The target was the bacterial FAD assembly factor SdhE.

Target sequence: MKNKLSAKIKWRCRRGMLELDLLLFPFYEKNFEQLSSSNQKLFIKFLDSPDPAIYNWFLGAETPPDEFQLIIEQLREFHHTTASS

Starting antibody Fv, with heavy and light chains each numbered sequentially: VH: DVQLQESGPGLVKPSQSLSLTCTVTGYSITSLGLFNWIRQFPGNKLEWMGYILSNGGTGYNPSLKSRISITRDTSKNQFFLQLNSVTTEDTATYYCAIRVPYLDYWGQGTLVTVSA VL: DIVLTQSPTIMSVSPGEKVTLTCSASSSVKTSELYWYQQKPGSSPKVWIYSTSKLASGVPARFSGSGSGTSYSLTISSMEAEDAASYFCLQATKGIQTFGGGTKLELK

Here is the predicted structure of the unmutated complex.
């Protein structure tokens, strides 16, 4: 039984904004289960951020909070390497 | 496939407004990215002027904030620069650019000369 | 308000030599917000290094970036003719973007 908690986190990566869905959902699918427990909790906290904030942090239009700096770097690198294929 | 083309007058008189259009093909201006105006002065110094986001929000260089406006027309896939009250110090090559952290697309640039 | 200083304005380097270009900031810049741009004559600038040390698409592996705080550098392990260009650092603190004055790298 893959549980309702996993589906709930997956649903939270779906923001209803296509560009954010494409940013967050592939990263979640590939990487979330491989994160440490503390990094999983941090990612879930990150998803509480407003859509404009996540978008602006990724693009460099705003500076992310220190706790989210690594997540933003990981998102950038994930999409950089995925775009190369 | 992604192309940006700056267009507008190459000569503008002092105190008038400078208006430029960036026409984008091969990439939607509602897609992920910063849609920027950047200028390069004689002597090669670069200055970021501002951007419009895919959601229509804007960010401006504080040094220009009183004079600048960046807008868009999503149906034509174009974004625009307006710089008011120009002086000869605004003479520069003006670029439009789509930027994401690891990749960017720039226009060829258009020279705008401000002189009487 | 962050001023980025690049010196020297022009640097001449022989083929095969190691090159180090420096960028000094007037106040601290986070590594995620520091970029390098390359510009060849007659062409627009293009992103070369992002997040201090990550190579942009298509950048040769001989390039690297490092730094933190107020001191950043771009290194070419072995100079090639195609590397002759102007290099600009850029910072994006709080969404306000500032370019350095650039260093023109010439082949000796």
């Amino acid at each position: 039984m893959k549980n309702k908690l996993s589906a709930k986190i997956k649903w939270r990566c779906r923001r209803g904004m296509l560009e954010l869905d494409l940013l967050l959902f592939p990263f979640y699918e590939k990487n979330f289960e491989q994160l440490s427990s503390s990094n999983q909790k941090l990612f879930i906290k990150f998803l509480d951020s407003p859509d404009p904030a996540i978008y602006n942090w990724f693009l460099g239009a705003e500076t992310p909070p220190d706790e989210f700096q690594l997540i933003i770097e990981q998102l950038r690198e994930f999409h950089h390497t995925t775009a190369s294929s | 496939d992604v192309q940006l083309q700056e267009s507008g007058p190459g000569l503008v008189k002092p105190s008038q407004s400078l208006s430029l259009t960036c026409t984008v093909t091969g990439y939607s201006i509602t897609s992920l990215g910063l849609f920027n105006w950047i200028r390069q002065f004689p002597g090669n110094k670069l200055e970021w002027m501002g951007y419009i986001l895919s959601n229509g929000g804007t960010g401006y260089n504080p040094s220009l904030k009183s004079r600048i406006s960046i807008t868009r027309d999503t149906s034509k896939n174009q974004f625009f620069l307006q710089l008011n009250s120009v002086t000869t110090e605004d003479t520069a090559t003006y670029y439009c650019a789509i930027r994401v952290p690891y990749l960017d697309y720039w226009g060829q640039g258009t020279l705008v000369t401000v002189s009487a | 308000d962050i001023v980025l200083t690049q010196s020297p304005t022009i640097m001449s380097v022989s083929p095969g030599e190691k090159v180090t270009l420096t960028c000094s900031a007037s106040s601290s810049v986070k590594t995620s917000e520091l970029y390098w741009y390359q510009q060849k004559p007659g062409s627009s600038p293009k992103v070369w290094i992002y997040s201090t040390s990550k190579l942009a698409s298509g950048v040769p592996a001989r390039f690297s970036g490092s730094g933190s705080g107020t001191s950043y550098s771009l290194t070419i392990s072995s100079m090639e003719a195609e590397d002759a260009a102007s290099y600009f650092c850029l910072q994006a603190t709080k969404g306000i973007q500032t370019f350095g004055g650039g260093t023109k790298l010439e082949l000796k």

All structures and binding outcomes described here came from computation, and none was measured.

The first trial paired heavy L53V with heavy Y102K and was predicted to weaken binding. In the starting design, heavy L53 in CDR-H2 had only brushed target N56, L59 and A61, while heavy Y102 in CDR-H3 lay against target H79 and H80. The variant could not be placed reliably on the target. Lysine may have been a poor partner for the histidine rings, but the two replacements were not separated, and the starting design remained the incumbent.

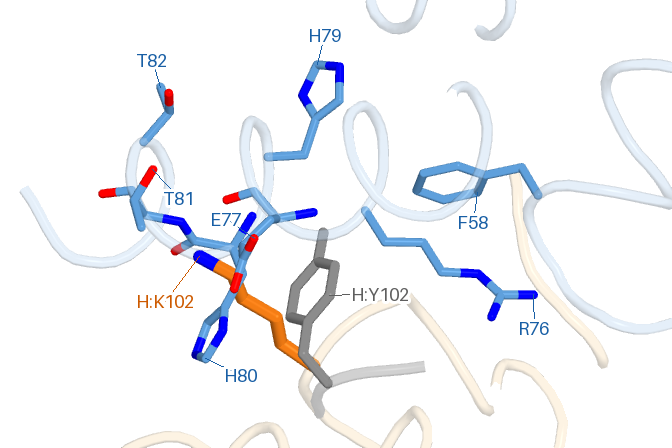
Heavy Y102K, overlaid on the earlier pose near target H79 and H80, with the old side chain gray, the new one orange and target residues blue. Dashes in these pictures mark polar contacts in a single prediction; only those that persist from model to model count as bonds in the text.

In trial 2, heavy L103I was predicted to be advantageous. The leucine in CDR-H3 had made no consistent target contact, whereas isoleucine rested against target H80. The two are isomers, so the gain probably came from shape. Elsewhere, heavy L32 reached target E19, and heavy S54 and N55 added contacts with target Y55, although hydrogen bonds to target A61 and R76 and the contact of heavy Y102 with target H79 were lost. This variant became the incumbent.

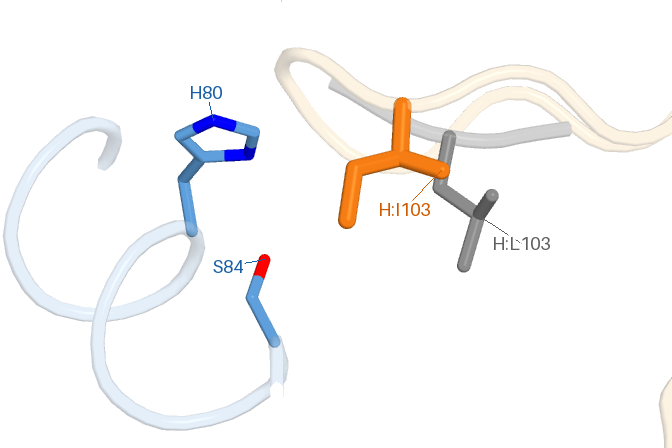
Heavy L103I with target H80 and S84.

Trial 3 made the replacement heavy R99A, which came out behind in the prediction. This CDR-H3 arginine had no steady target partner, and alanine merely grazed target L59. Heavy Y102 gained a hydrogen bond to target H80 but left target R76, while heavy Y51 and N55 lost their packing against target A61 and Y55. The arginine may have helped hold the surrounding loops in position, so it was kept.

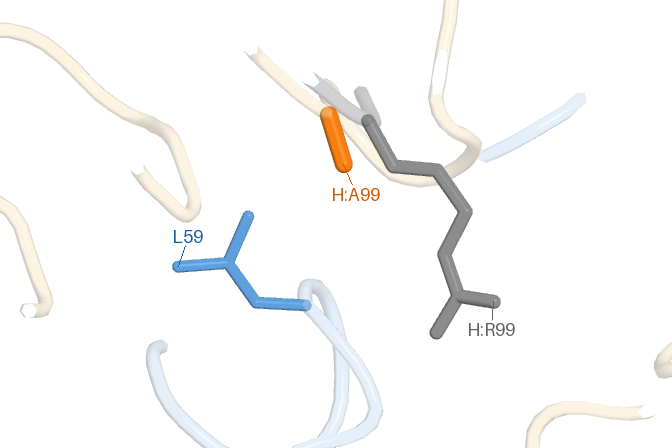
Heavy R99A with target L59.

Light G95N and light Q97F, combined in trial 4, were computed to be strongly unfavorable. Both lay in CDR-L3, where light G95 had formed a backbone-to-backbone hydrogen bond with target G60 and light Q97 had no regular contact. No trustworthy pose emerged. A close approach between backbones can leave little room for a side chain, though the bulky phenylalanine could also have disturbed the loop.

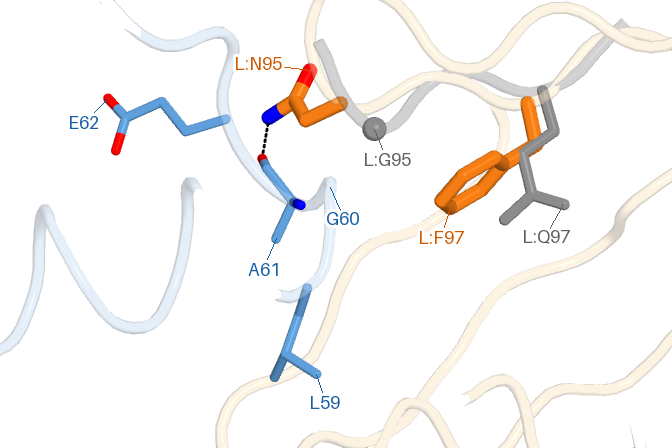
Light G95N and Q97F beside target L59, G60, A61 and E62.

With heavy L53N and heavy P101R in trial 5, the modelled interface deteriorated sharply. Heavy L53 had leaned on target Y55, and heavy P101 in CDR-H3 had fitted against target F58, L59 and R76. The new pose was uncertain. Both replacements put polar groups against largely nonpolar surface, and the arginine would also have traded proline's rigidity for a positive charge near target R76.

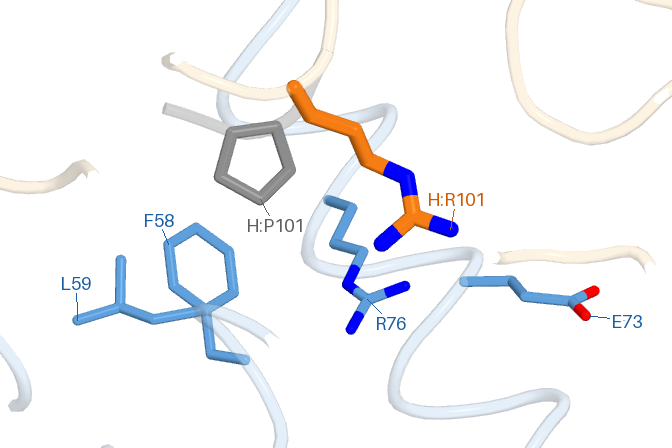
Heavy P101R, overlaid on the earlier pose near target F58, L59 and R76.

Trial 6 brought together heavy G33R, L34N, L53Y and N55S, and was predicted to be highly damaging. In CDR-H1, heavy G33 had skimmed target L59 and heavy L34 had packed against it. Heavy L53 and N55 had both touched target Y55, the latter also through a backbone hydrogen bond. With no dependable pose, no single cause could be identified, but surrounding target L59 with polar side chains was a plausible liability.

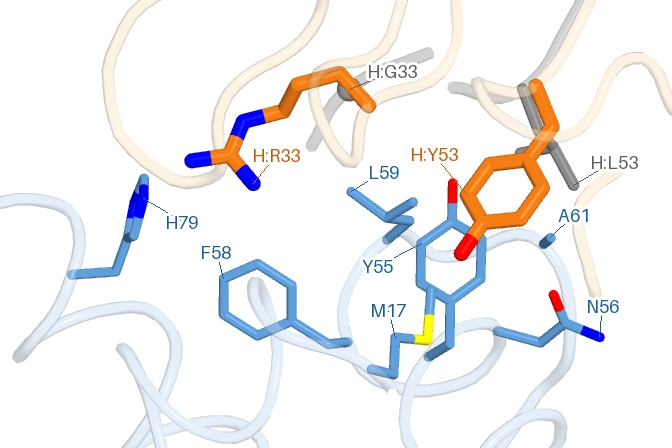
Heavy L53Y and G33R, overlaid on the earlier pose near target Y55, F58 and L59.

Heavy G33I with heavy Y51N came out far behind in the prediction for trial 7. The glycine had lain at the edge of target L59, and the CDR-H2 tyrosine had covered target A61. Again the binder's placement was unresolved. Isoleucine may have been too large for position 33, as arginine may have been, or the loss of the aromatic ring at position 51 may have mattered.

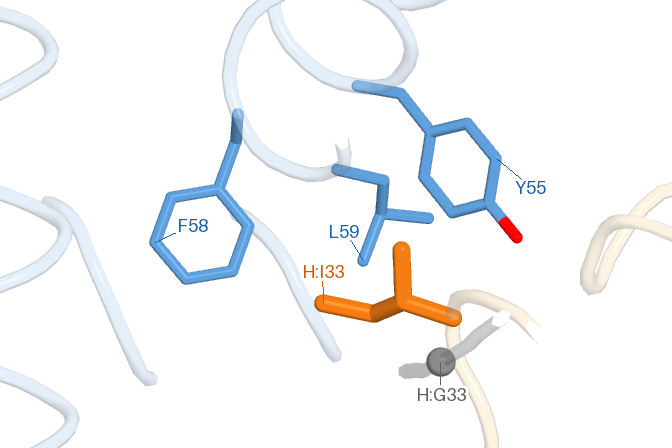
Heavy G33I, overlaid on the earlier pose near target Y55, F58 and L59.

In trial 8, heavy Y51F and I103K together with light E33D and T93V were computed to be unfavorable. Heavy F51 preserved the packing against target A61, and light V93, like the threonine, only grazed target T63. Heavy K103, however, lost hold of target H80. In CDR-L1, light D33 lost the salt bridge that glutamate had made with target R76, perhaps because aspartate carries the same charge on a shorter side chain. Light S32 also left target E73, and the backbone bond of light G95 moved from target G60 to A61.

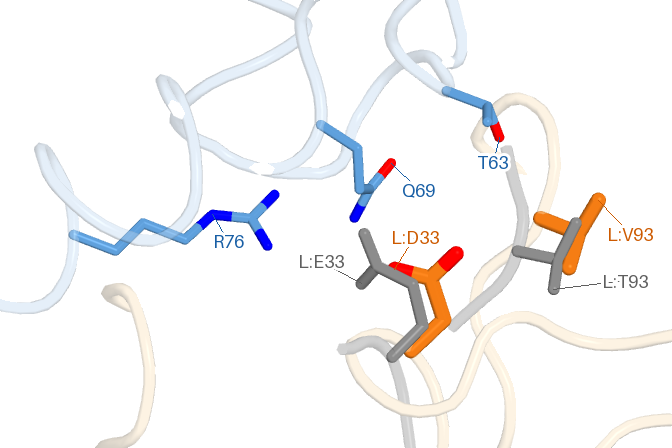
Light E33D and T93V with target T63, Q69 and R76.

Trial 9, heavy L34K plus light E33Q, was predicted to weaken binding greatly. Heavy L34 had given target L59 a hydrophobic partner, and light E33 had paired with the charge of target R76. The variant had no reliable pose. Lysine would have brought charge to the first contact and glutamine removed it from the second, so either could have contributed.

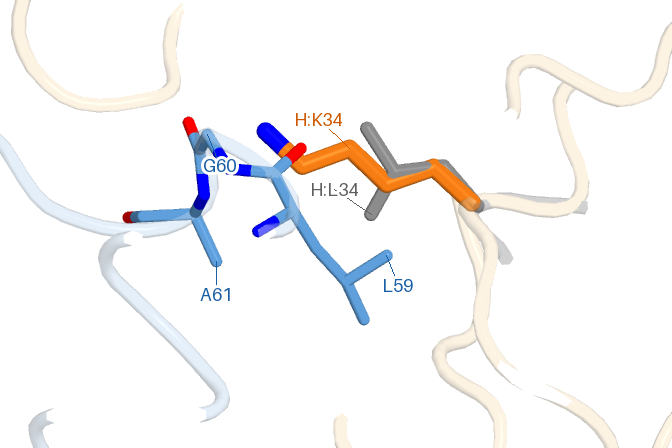
Heavy L34K, overlaid on the earlier pose near target L59, G60 and A61.

Trial 10 combined heavy G33A, V100L and Y102V with light K30L, and the modelled interface improved. Heavy A33 still only skimmed target L59, and heavy L100 kept the contact that valine had made with target H79. Heavy V102 touched both target R76 and H80, where tyrosine had by then packed only against R76. Light L30 in CDR-L1 stayed against target T63 but gave up the lysine's salt bridge to target D66. Heavy L32 also reached target L23, while heavy Y51 left target A61. Better nonpolar fit may have outweighed the lost charge pair, though no replacement could be credited alone. All four passed into the new incumbent.

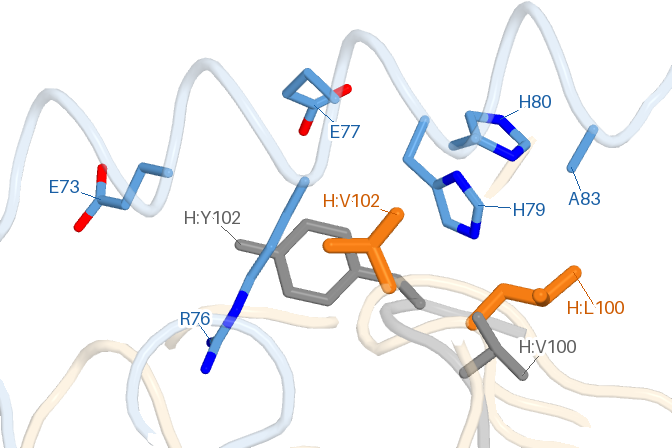
Heavy Y102V and V100L with target R76, H79 and H80.

For trial 11, heavy T30K, A33G and L100A with light L30K were predicted to be severely damaging. Heavy T30 and A33 had made only glancing contacts with target E19 and L59, while heavy L100 had rested on target H79 and light L30 on target T63. No convincing pose was found. Two replacements restored starting residues, and of the other two, alanine at heavy 100 may have been too short to cover the histidine.

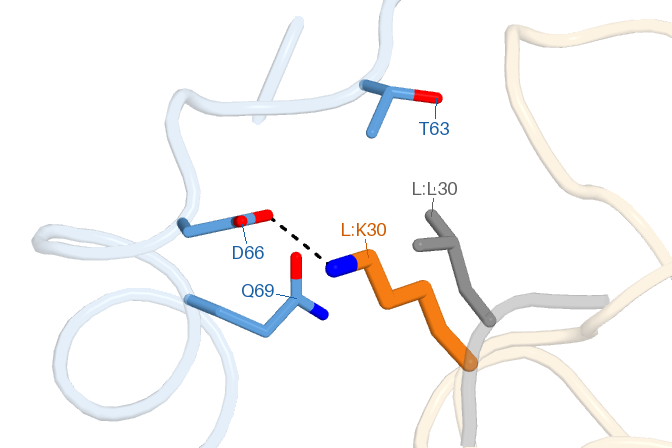
Light L30K with target T63, D66 and Q69.

Heavy T30K and I103A, joined by light S32Q and Y50H in trial 12, came out well behind the incumbent in the prediction. Heavy K30 remained marginal to target E19, forming no salt bridge. Heavy A103 scarcely reached target H80, and heavy L100 lost target H79. Light Q32 lacked the serine's hydrogen bond to target Q69. At framework position 50, light histidine only brushed target E77, which tyrosine had both packed against and hydrogen-bonded. The losses were spread along one target helix and probably added up.

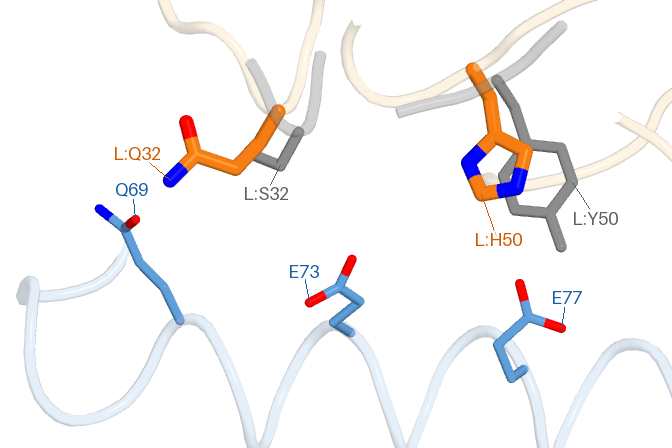
Light S32Q and Y50H with target Q69, E73 and E77.

In trial 13, heavy L32Y with light L30N, K94R and G95V was computed to be very unfavorable. Heavy L32 in CDR-H1 had nestled among target E19, L23, Y55, F58 and L59, with its backbone hydrogen-bonded to target H79. Light L30 had touched target T63, light K94 had skirted target G60, A61 and T63, and light G95 had bonded to the backbone of target G60. The variant's pose was undetermined. Tyrosine may have overfilled the leucine's niche, or valine may have obstructed the backbone approach.

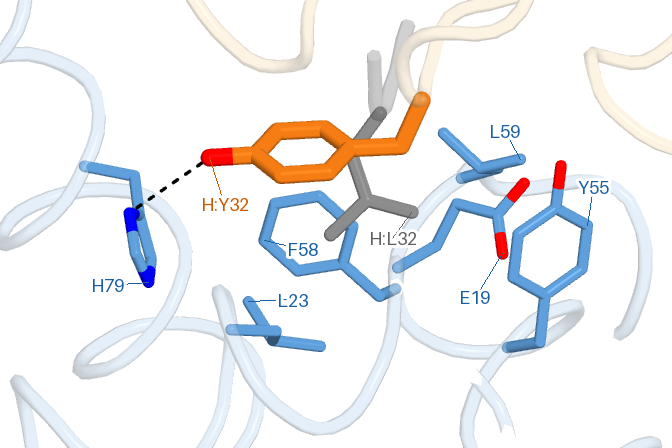
Heavy L32Y among target E19, L23, Y55, F58, L59 and H79.

Trial 14 introduced heavy G57N and light A92S, which were predicted to strengthen binding. Heavy position 57 in CDR-H2 had no steady target contact before or after, and light position 92 in CDR-L3 stayed at the fringe of target G60. The contacts did not explain the gain. Both replacements were carried forward in the incumbent.

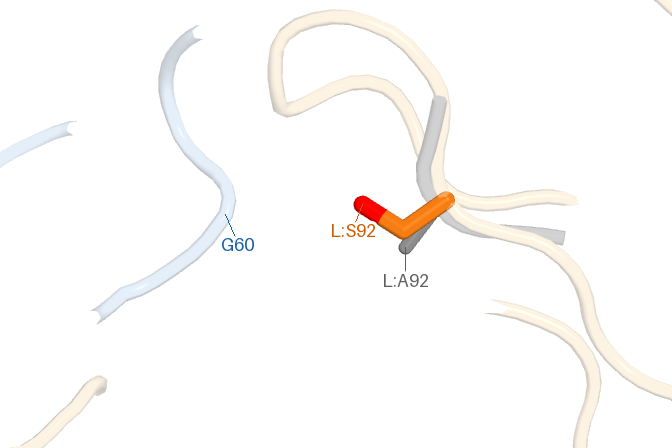
Light A92S with target G60.

With heavy L34K alone in trial 15, the modelled interface deteriorated markedly. Like the leucine, lysine lay against target L59, and it even added a hydrogen bond to that residue's backbone. However, heavy P101 lost target L59, and heavy L32 lost both target L23 and its backbone bond to target H79. One new polar contact apparently could not pay for disturbing the hydrophobic cluster, consistent with both earlier trials that made this position polar.

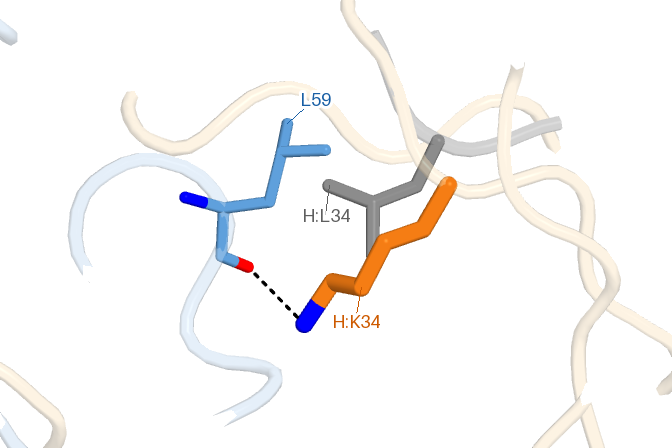
Heavy L34K with target L59.

Heavy S31G, N57G and L100Q with light L30K made up trial 16, which was predicted to be damaging. Heavy G31 lost the serine's faint contact with target E19, and heavy position 57 remained out of contact. Heavy Q100 only grazed target H79 and A83, whereas leucine had sat firmly on H79. Light K30 engaged target T63 and Q69 more closely than leucine and restored the salt bridge to target D66. That bridge and new contacts with target G60 and A61 did not compensate, perhaps because the backbone bonds of heavy L32 and light G95 were also lost.

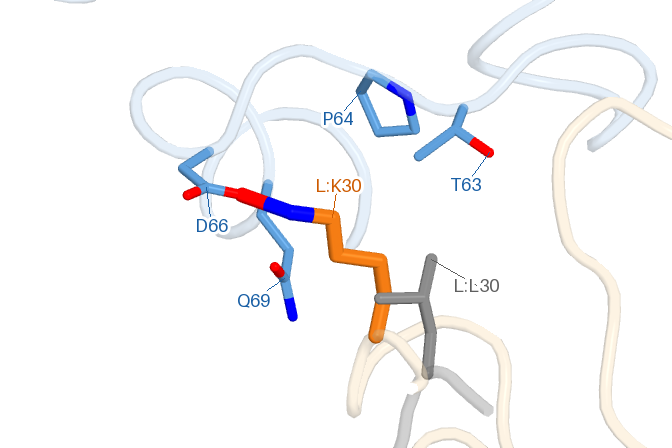
Light L30K with target T63, P64, D66 and Q69.

Trial 17 tested light Y50A, and it was computed to be strongly unfavorable. Alanine retained neither the tyrosine's packing nor its hydrogen bond with target E77. Heavy V102 left target R76, and the backbone bonds of heavy L32 and light G95 disappeared, despite new contacts with target G60, A61 and T63. This single replacement suggested that a framework residue helped anchor the interface. Histidine's poor contact in trial 12 hinted that tyrosine's reach and hydroxyl mattered as well as its ring.

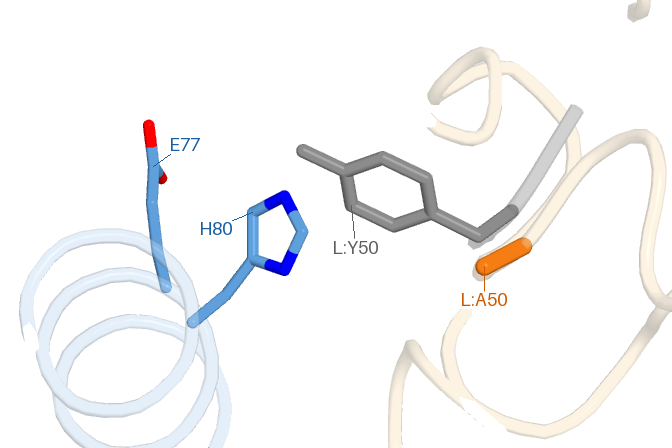
Light Y50A with target E77 and H80.

In trial 18, heavy L100T and I103T came out far behind in the prediction. The leucine and isoleucine had covered target H79 and H80 respectively, and neither threonine held a steady contact. Heavy L32 and P101 also lost contacts, while CDR-L3 gained backbone-directed hydrogen bonds to target G60 and A61. Threonine is branched like valine and isoleucine, so branching alone seemed insufficient, and the histidines appeared to prefer hydrophobic partners.

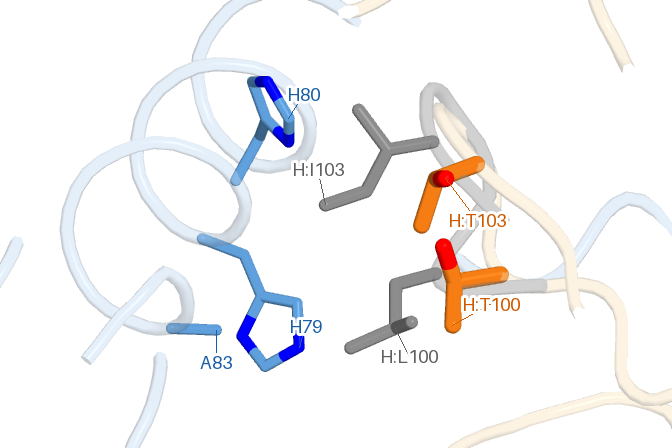
Heavy L100T and I103T with target H79, H80 and A83.

The best design overall was the incumbent from trial 14, carrying heavy G33A, G57N, V100L, Y102V and L103I with light K30L and A92S. It came out far ahead of the starting design in the prediction, although its modelled interface was only moderately confident.

Final sequence: VH: DVQLQESGPGLVKPSQSLSLTCTVTGYSITSLALFNWIRQFPGNKLEWMGYILSNGNTGYNPSLKSRISITRDTSKNQFFLQLNSVTTEDTATYYCAIRLPVIDYWGQGTLVTVSA VL: DIVLTQSPTIMSVSPGEKVTLTCSASSSVLTSELYWYQQKPGSSPKVWIYSTSKLASGVPARFSGSGSGTSYSLTISSMEAEDAASYFCLQSTKGIQTFGGGTKLELK

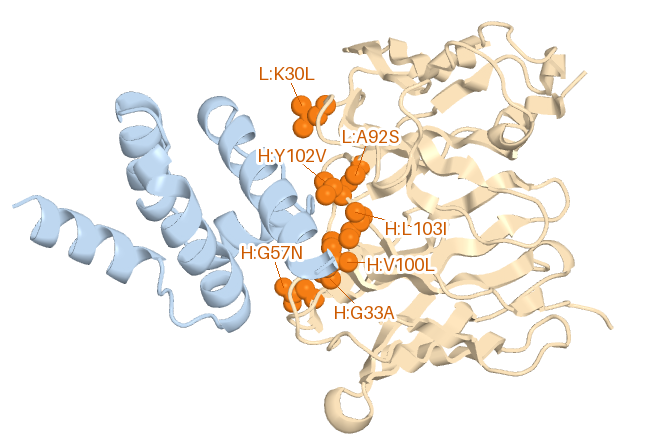
The whole final complex, with the target pale blue, the binder pale orange and side chains that differ from the start as orange spheres.

For this target, the predictions favored hydrophobic cover over two patches. Target Y55, F58 and L59, with L23 alongside, were met by leucines at heavy 32, 34 and 53 and proline at heavy 101, while heavy S54 and N55 hydrogen-bonded to target Y55. Target H79 and H80 were best served by aliphatic side chains, namely heavy L100, V102 and I103. Among the polar contacts, the predictions favored tyrosine at light 50 for target E77 and, less conclusively, glutamate at light 33 for target R76 and glycine at light 95 for the backbone of target G60. They also favored keeping heavy R99 despite its lack of direct contact, whereas the salt bridge to target D66 appeared dispensable.

The clearest things to avoid were lysine at heavy 34 and alanine at light 50 or heavy 99, each tested alone. Combined trials also argued against large side chains at heavy 33, tyrosine at heavy 32, and polar or very small residues at heavy 100 and 103.